The target is a maltogenic amylase-like C-terminal domain-containing protein from Bacillales. The site is a strongly acidic loop, the strands on either side of it, and a nearby phenylalanine.

Target sequence: MFYYYKKLIELRKQNEIIVYGTYELILEDDEEIYAFTRTLGEDKVLVICNFTNNSPTFNLPKDIDFTSTELLISNYETKQNEDISKIVLKPYEARVYRLKK

Starting antibody Fv: VH: DVQLQESGPSLVKPSQTLSLTCSVTGDSKSFKYWSWIRKFPGNRLEYMGYVFPFGFTSYNPSLKSRISITRDTSKNQYYLDLNSVTTEDTATYYCANLARGYWGQGTLVTVSA VL: DIVLTQSPATLSVTPGNSVSLSCRASQSVKNRLHWYQQKSHESPRLLIKFANERLSGIPSRFSGSGSGTDFTLSINSVETEDFGMYFCQQRYNEQYTFGGGTKLEIK

A model of the two together, with the target as the first chain:
Amino acid sequence: MFYYYKKLIELRKQNEIIVYGTYELILEDDEEIYAFTRTLGEDKVLVICNFTNNSPTFNLPKDIDFTSTELLISNYETKQNEDISKIVLKPYEARVYRLKK
Amino acid sequence: DVQLQESGPSLVKPSQTLSLTCSVTGDSKSFKYWSWIRKFPGNRLEYMGYVFPFGFTSYNPSLKSRISITRDTSKNQYYLDLNSVTTEDTATYYCANLARGYWGQGTLVTVSA
Amino acid sequence: DIVLTQSPATLSVTPGNSVSLSCRASQSVKNRLHWYQQKSHESPRLLIKFANERLSGIPSRFSGSGSGTDFTLSINSVETEDFGMYFCQQRYNEQYTFGGGTKLEIK
Repeated sequence: MFYYYKKLIELRKQNEIIVYGTYELILEDDEEIYAFTRTLGEDKVLVICNFTNNSPTFNLPKDIDFTSTELLISNYETKQNEDISKIVLKPYEARVYRLKK
Repeated sequence: DVQLQESGPSLVKPSQTLSLTCSVTGDSKSFKYWSWIRKFPGNRLEYMGYVFPFGFTSYNPSLKSRISITRDTSKNQYYLDLNSVTTEDTATYYCANLARGYWGQGTLVTVSA
Repeated sequence: DIVLTQSPATLSVTPGNSVSLSCRASQSVKNRLHWYQQKSHESPRLLIKFANERLSGIPSRFSGSGSGTDFTLSINSVETEDFGMYFCQQRYNEQYTFGGGTKLEIK
């Protein structure tokens, strides 16, 4: 019961970030990667998408501050505790992280 | 070498939908997003929105209820629809890839009765 | 909505002199501030991206500086082909905005 209730609270909170969070486009000149954040208070969602059949490297901008990360969505099998500062993305890989400041 | 060309009507009546096409030629398949921008009389530029691969869009909130930007990847064409126009929508309309600094030559659209 | 305020609105200069154009943002845009030139009857031309990165083919007399809310485009020794409109643009959030422009004209 607590686990399911906690999961429902998390889903609702993420919807609030998506709807009301301040959008920041990152890597806007990158030809292969589409990435952005949405920030609401101390909570941030990071979206990373490779739109190519190549394997580009995502480099997290250094001005994105956080103390912890949580992988919310991935279309590949992805380790939960992977360092997100530098990610070699597989073809068409997409990931969504929650970042906590 | 990438070229962008806007096309569509130069005169539109109030309350109608303004529809423009951006045709892209040259080596443009690596470009991920395409934008529409307009320049009003008096030299004010307004960003209208963009479209990404697979049809993802981002719109200027002031236009969100009236704007639609779409793409046809097979034709390498990008479309702007602006509904319920008024004379305040009279402007030169540009399509662009902002990251690379490529802009079309622009097309003047006049909204009048 | 991030408002960009450019000053002065018009800047008159004798060719050979140097000028600075100001762009101030209503909130921090970090370094996501870009500069365009637009001459009469032409499309905008991207000069500087990310506050200070001059594009290939742009003369070295153009330079950009600043971060956060205050940005400057500098033109060292203005040439006759430099006259026209100059716009700043932010691409920090999904609602990209332009400044009102500075007209650079011959004195």

Structures and binding effects alike are computed, not measured, and may be mistaken. H: and L: mark the antibody's heavy and light chains, each numbered sequentially; unprefixed residues are the target's. The baseline is the best design so far, initially the starting Fv.

With H:Ala99→Arg and L:Asn93→Leu, the binder may well bind far less avidly. H:Ala99 in CDR-H3 packs against Asp29, while L:Asn93 in CDR-L3 only grazes Tyr23. Arginine looks a natural partner for an acidic loop, but the mutant has no reliable pose to show which swap is responsible.

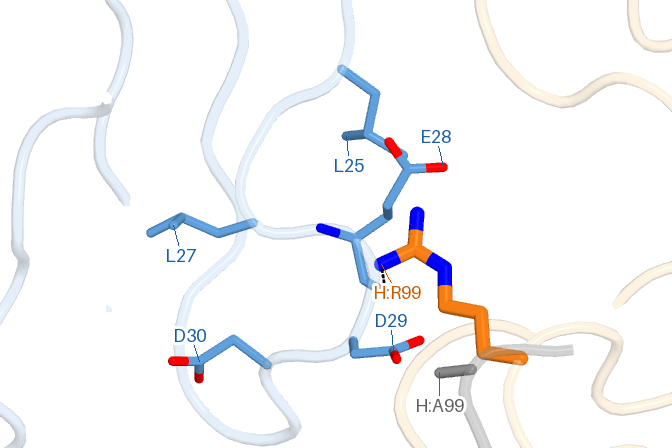
H:Ala99→Arg near Asp29 and Asp30, with the old side chain gray, the new one orange and target residues blue. Each close-up shows one of several predicted models, with close polar atoms joined by dashes; the discussion ignores those that don't recur across predictions.

Introduced together, H:Phe56→Met, H:Ala99→Asn, L:Arg32→Lys and L:Glu94→Tyr give a severely compromised predicted affinity. In the baseline, H:Phe56 rests on Phe51, L:Arg32 in CDR-L1 pairs with Glu24, and L:Glu94 with Arg38. Losing the ring, shortening the cation or removing the acid could each matter; no dependable complex emerges.

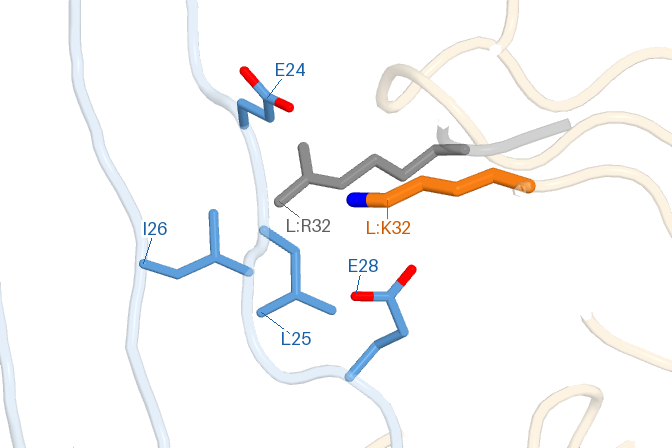
L:Arg32→Lys beside Glu24 and Leu25.

Incorporating H:Ser30→Lys, H:Phe52→Trp, H:Pro53→Ile and H:Ala99→Lys is expected to reduce affinity sharply. H:Phe52 and H:Pro53 in CDR-H2 lie against Tyr34 and Phe51 respectively. A larger ring and the loss of proline's constraint might disturb that fit, though the mutant cannot be placed with confidence.

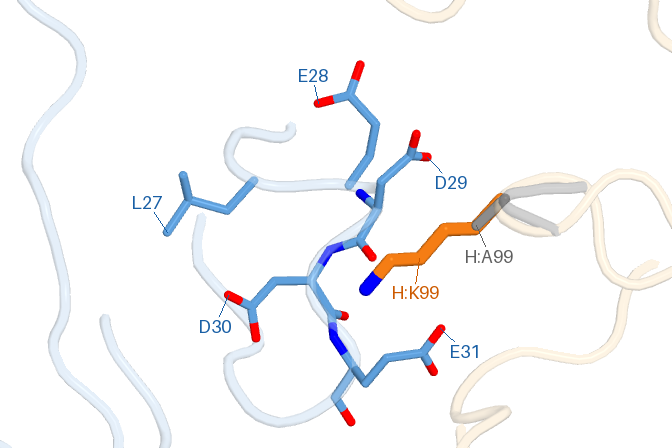
H:Ala99→Lys laid onto the baseline pose, near Asp29 and Glu31.

For H:Lys32→Arg, H:Phe52→Leu, H:Phe54→Gln and H:Arg100→Phe, the prediction is affinity-enhancing. H:Arg32 in CDR-H1 trades the lysine's backbone hydrogen bonds to Asp30 and Ile33 for a salt bridge with Glu31. H:Phe100 gives up the arginine's bridge to Glu31 but packs on both Asp29 and Glu31. H:Leu52 reaches Phe51 as well as Tyr34, and H:Gln54 stays against Phe51.

Elsewhere, H:Lys29 pairs with Glu31 and H:Phe31 settles on Glu32 and Ile33, while CDR-L3 loses contacts with Leu25 and Asp29. Broader heavy-chain packing may outweigh those losses. All four swaps enter the baseline.

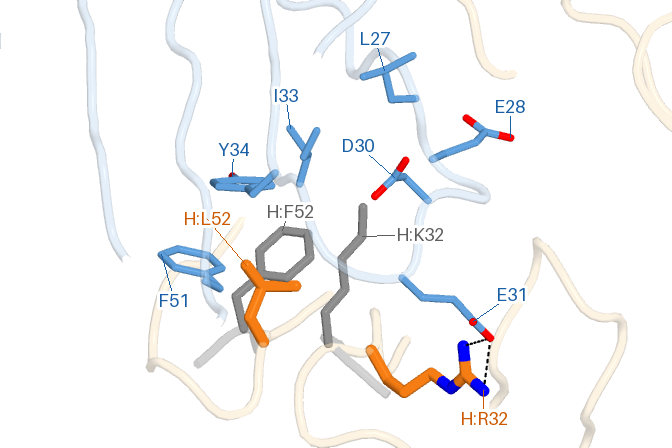
H:Lys32→Arg and H:Phe52→Leu with Glu31, Tyr34 and Phe51.

With H:Tyr33→Phe and L:Glu94→Met, predicted binding is much weaker. H:Tyr33 sits among Leu25, Glu28 and Tyr34, where its hydroxyl may suit the partly polar surroundings. The methionine also forfeits the salt bridge to Arg38. With no credible pose, the two effects cannot be separated.

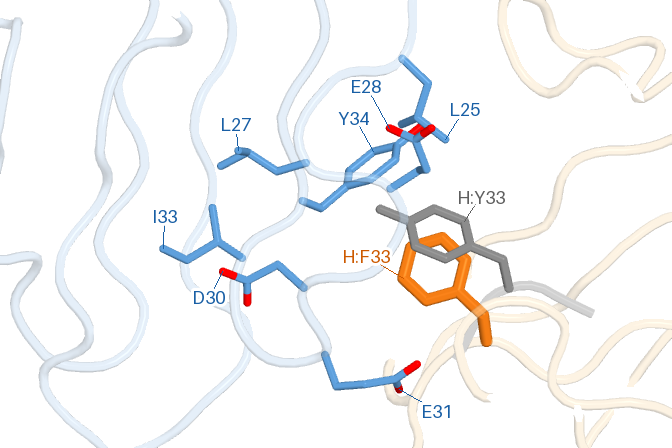
H:Tyr33→Phe among Leu25, Glu28 and Tyr34.

Introducing H:Leu52→Ile, H:Ser58→Ala, H:Ala99→Lys and L:His34→Gln leaves computed affinity roughly conserved. H:Ile52 keeps Tyr34 and Phe51, H:Ala58 packs on Tyr23, and L:Gln34 merely brushes Glu28, as the histidine does. H:Lys99 lies against Asp29 without a salt bridge, so a long side chain can fit here. H:Tyr50 gains Tyr34, but the H:Lys29–Glu31 and L:Arg32–Glu28 bridges go. The baseline stands.

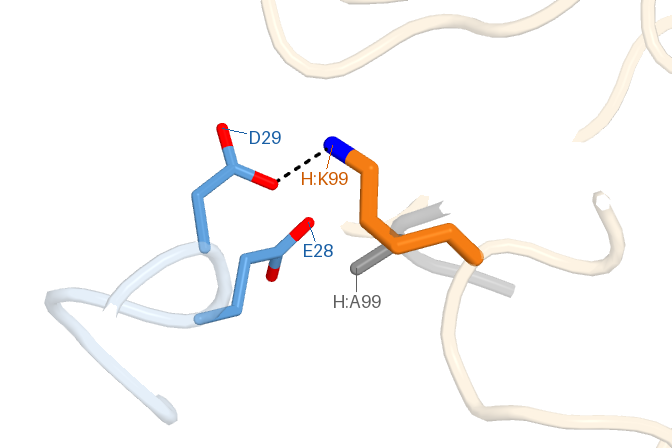
H:Ala99→Lys next to Glu28 and Asp29.

Incorporating H:Lys29→Ser, H:Phe31→Glu, H:Phe100→Leu and L:Arg91→Asp should, by prediction, cut affinity steeply. The swaps remove the cations paired with Glu31 and Glu28, along with the H:Phe31 ring that spans Glu31 to Tyr34 and Phe51. No convincing pose remains, plausibly because the new carboxylates face an already acidic surface.

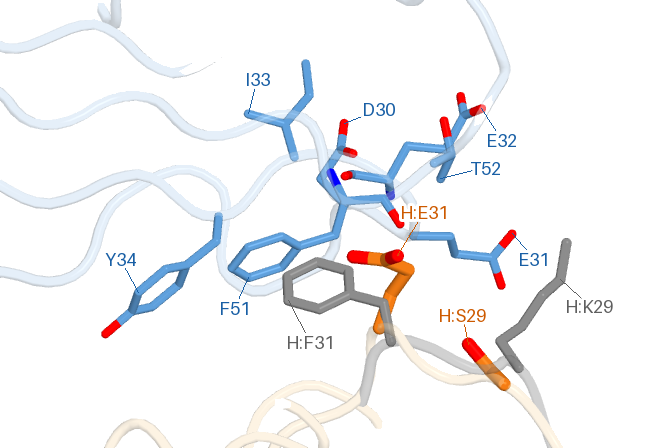
H:Phe31→Glu and H:Lys29→Ser laid onto the baseline pose, near Glu31, Glu32 and Tyr34.

The pair L:Asn93→Leu and L:Glu94→Met is predicted to enhance affinity. Leucine packs on Thr22, which the asparagine only skims, and methionine holds Tyr23 while losing the Arg38 bridge. Nonpolar contact along this strand seems worthwhile, and both join the baseline. Each appeared in a poor mutant earlier, which shifts suspicion onto H:Ala99→Arg and H:Tyr33→Phe, although the backgrounds differ.

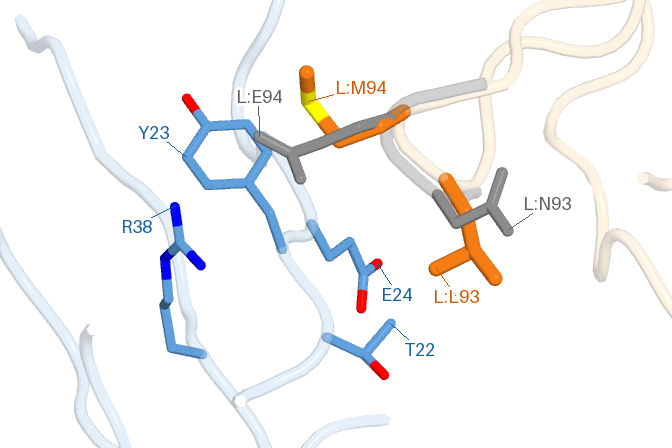
L:Asn93→Leu and L:Glu94→Met with Thr22, Tyr23 and Arg38.

With H:Pro53→Lys and L:Tyr96→Ser, the binder may well bind far less tightly. H:Pro53 now has no stable target contact, and L:Tyr96 only grazes Leu25 and Glu28. Direct contacts do not explain the loss of a reliable pose; these residues may instead support the antibody's loops.

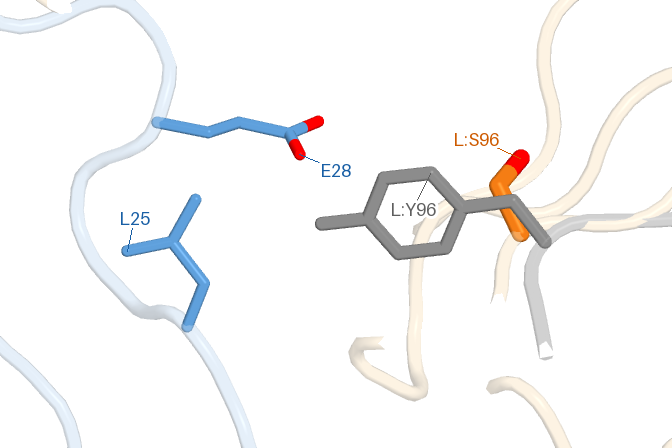
L:Tyr96→Ser laid onto the baseline pose, near Leu25 and Glu28.

Introduced into the baseline, H:Ser58→Tyr and H:Ala99→Arg badly compromise modelled affinity. H:Ser58 makes no consistent contact and H:Ala99 sits on Asp29. Both grow considerably, and the complex becomes uncertain. Arginine again accompanies a large loss where lysine was once tolerated, so its broad guanidinium may fit poorly.

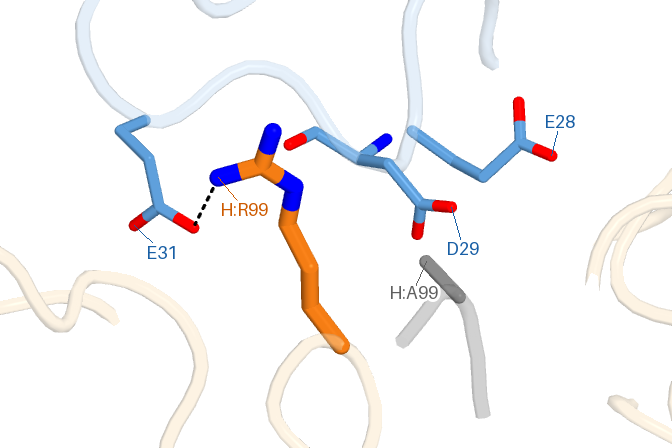
H:Ala99→Arg near Glu28, Asp29 and Glu31.

Incorporating H:Tyr50→Val, H:Ala99→His, L:Arg32→Asn and L:Tyr96→Phe is expected to lower affinity greatly. H:Tyr50 hydrogen-bonds to Tyr23 and packs on Leu25, while L:Arg32 engages Glu24 and the Leu25 backbone. Valine lacks the hydroxyl and asparagine the charge, which may be why no trustworthy pose is found.

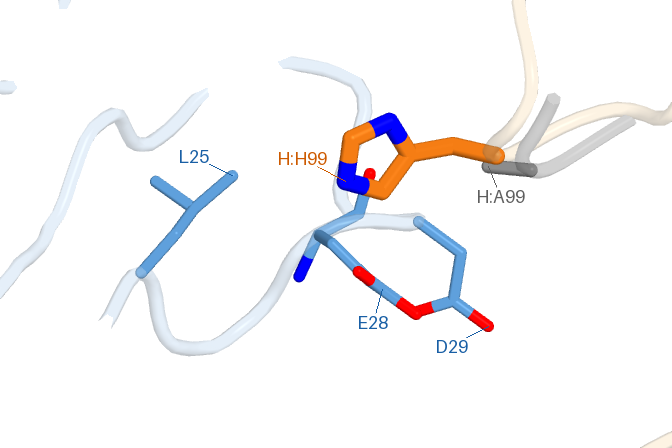
H:Ala99→His laid onto the baseline pose, near Glu28 and Asp29.

For H:Tyr50→Asp, H:Leu52→Met, H:Phe56→Leu and L:Tyr96→Arg, the prediction is strongly affinity-reducing. Aspartate replaces the ring covering Leu25, and leucine the ring against Tyr34 and Phe51. Stripping aromatics from this hydrophobic patch is a plausible cause, but the mutant's placement is too uncertain to confirm it.

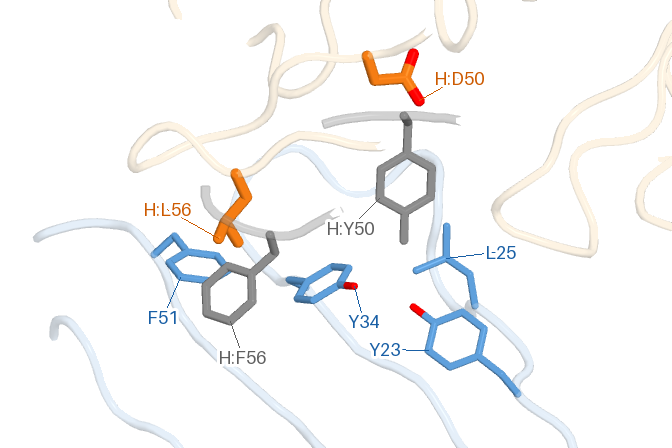
H:Phe56→Leu and H:Tyr50→Asp with Tyr23, Leu25, Tyr34 and Phe51.

With H:Ser30→Tyr, H:Arg32→Lys, H:Leu52→Met and L:Met94→Glu, the binder is predicted to bind more avidly. H:Tyr30 packs on Glu31, where serine has no lasting contact. H:Lys32 gives up the Glu31 bridge and recovers the backbone bonds to Asp30 and Ile33. H:Met52 covers both Tyr34 and Phe51, whereas the baseline leucine by now touches only Tyr34.

L:Glu94 keeps Tyr23 without regaining Arg38, so methionine appears dispensable there. H:Ala99 gains Glu28 and L:Lys30 bonds to the Asp63 backbone, while H:Phe31 leaves the acidic loop. The gain belongs to the set, which becomes the baseline.

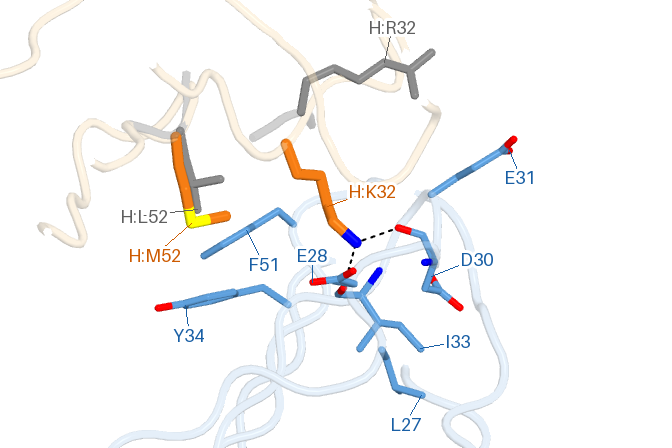
H:Arg32→Lys and H:Leu52→Met with Asp30, Ile33, Tyr34 and Phe51.

Introducing H:Tyr30→Phe, H:Phe56→Leu, H:Phe100→Glu and L:Lys49→Arg gives a far poorer computed affinity, and no secure pose. Glutamate replaces a ring lying on Asp29 and Glu31, so repulsion is a likely contributor. The other swaps alter the packing on Glu31 and Phe51 and the framework lysine's salt bridge to Asp29.

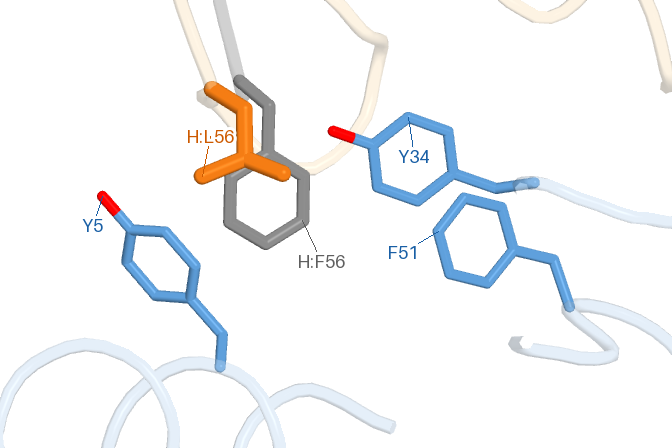
H:Phe56→Leu beside Tyr34 and Phe51.

Incorporating H:Tyr33→Arg, H:Ser58→Ala, L:Leu93→Val and L:Tyr96→Asn is predicted to reduce affinity heavily. The pose shifts. H:Arg33 abandons the tyrosine's packing on Leu25, Glu28 and Tyr34 and takes over the Asp30 and Ile33 backbone bonds from H:Lys32, which moves to Glu31. H:Tyr30 loses Glu31 and L:Val93 loses Thr22. The new hydrogen bonds apparently cannot repay the lost packing.

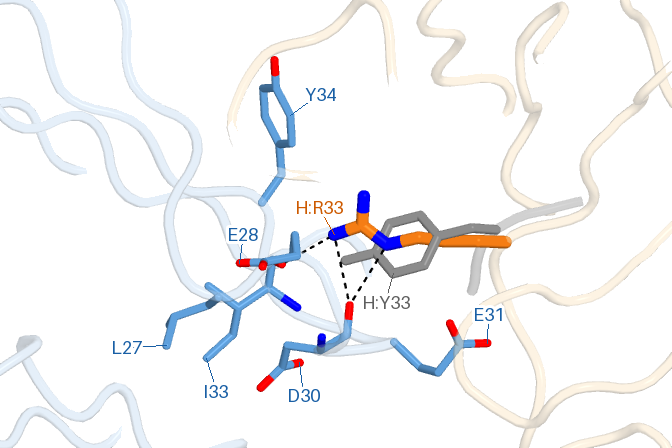
H:Tyr33→Arg, with the old binder laid onto the new pose, near Asp30, Glu31 and Ile33.

The best design is therefore the last baseline, differing from the start by H:Ser30→Tyr, H:Phe52→Met, H:Phe54→Gln, H:Arg100→Phe and L:Asn93→Leu. Its predicted binding is far better than the start's, with moderate confidence in the interface.

Final sequence: VH: DVQLQESGPSLVKPSQTLSLTCSVTGDSKYFKYWSWIRKFPGNRLEYMGYVMPQGFTSYNPSLKSRISITRDTSKNQYYLDLNSVTTEDTATYYCANLAFGYWGQGTLVTVSA VL: DIVLTQSPATLSVTPGNSVSLSCRASQSVKNRLHWYQQKSHESPRLLIKFANERLSGIPSRFSGSGSGTDFTLSINSVETEDFGMYFCQQRYLEQYTFGGGTKLEIK

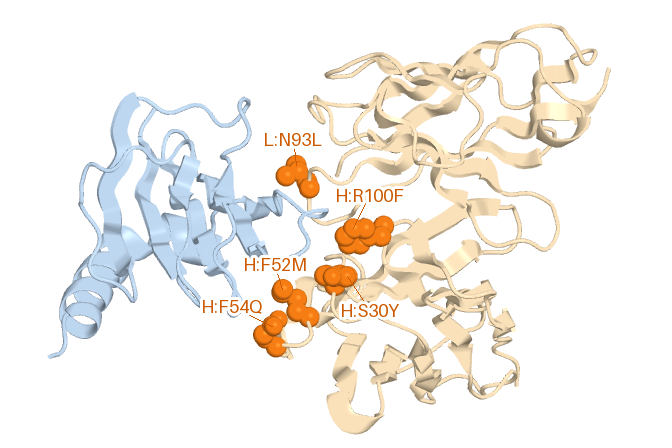
The final complex, target pale blue and binder pale orange, with side chains that differ from the start as orange spheres.

The predictions favor well-placed cations around the acidic residues: H:Lys32 on the Asp30 and Ile33 backbone, L:Lys49 on Asp29, L:Arg91 on Glu28, L:Arg32 on Glu24 and Asp63, and L:Lys30 on Asp63. They also favor rings against the acidic loop, H:Tyr30 and H:Phe100, with alanine sufficient at H:99. The hydrophobic patch of Leu25, Tyr34 and Phe51 appears to want H:Tyr33, H:Tyr50, H:Phe56 and a nonpolar side chain such as methionine at H:52, while leucine at L:93 suits Thr22.

They disfavor new carboxylates facing the acidic loop, arginine at H:33 or H:99, and replacing H:Pro53 or L:Tyr96 despite their sparse contacts. Since every mutant combines swaps, these preferences remain inferences.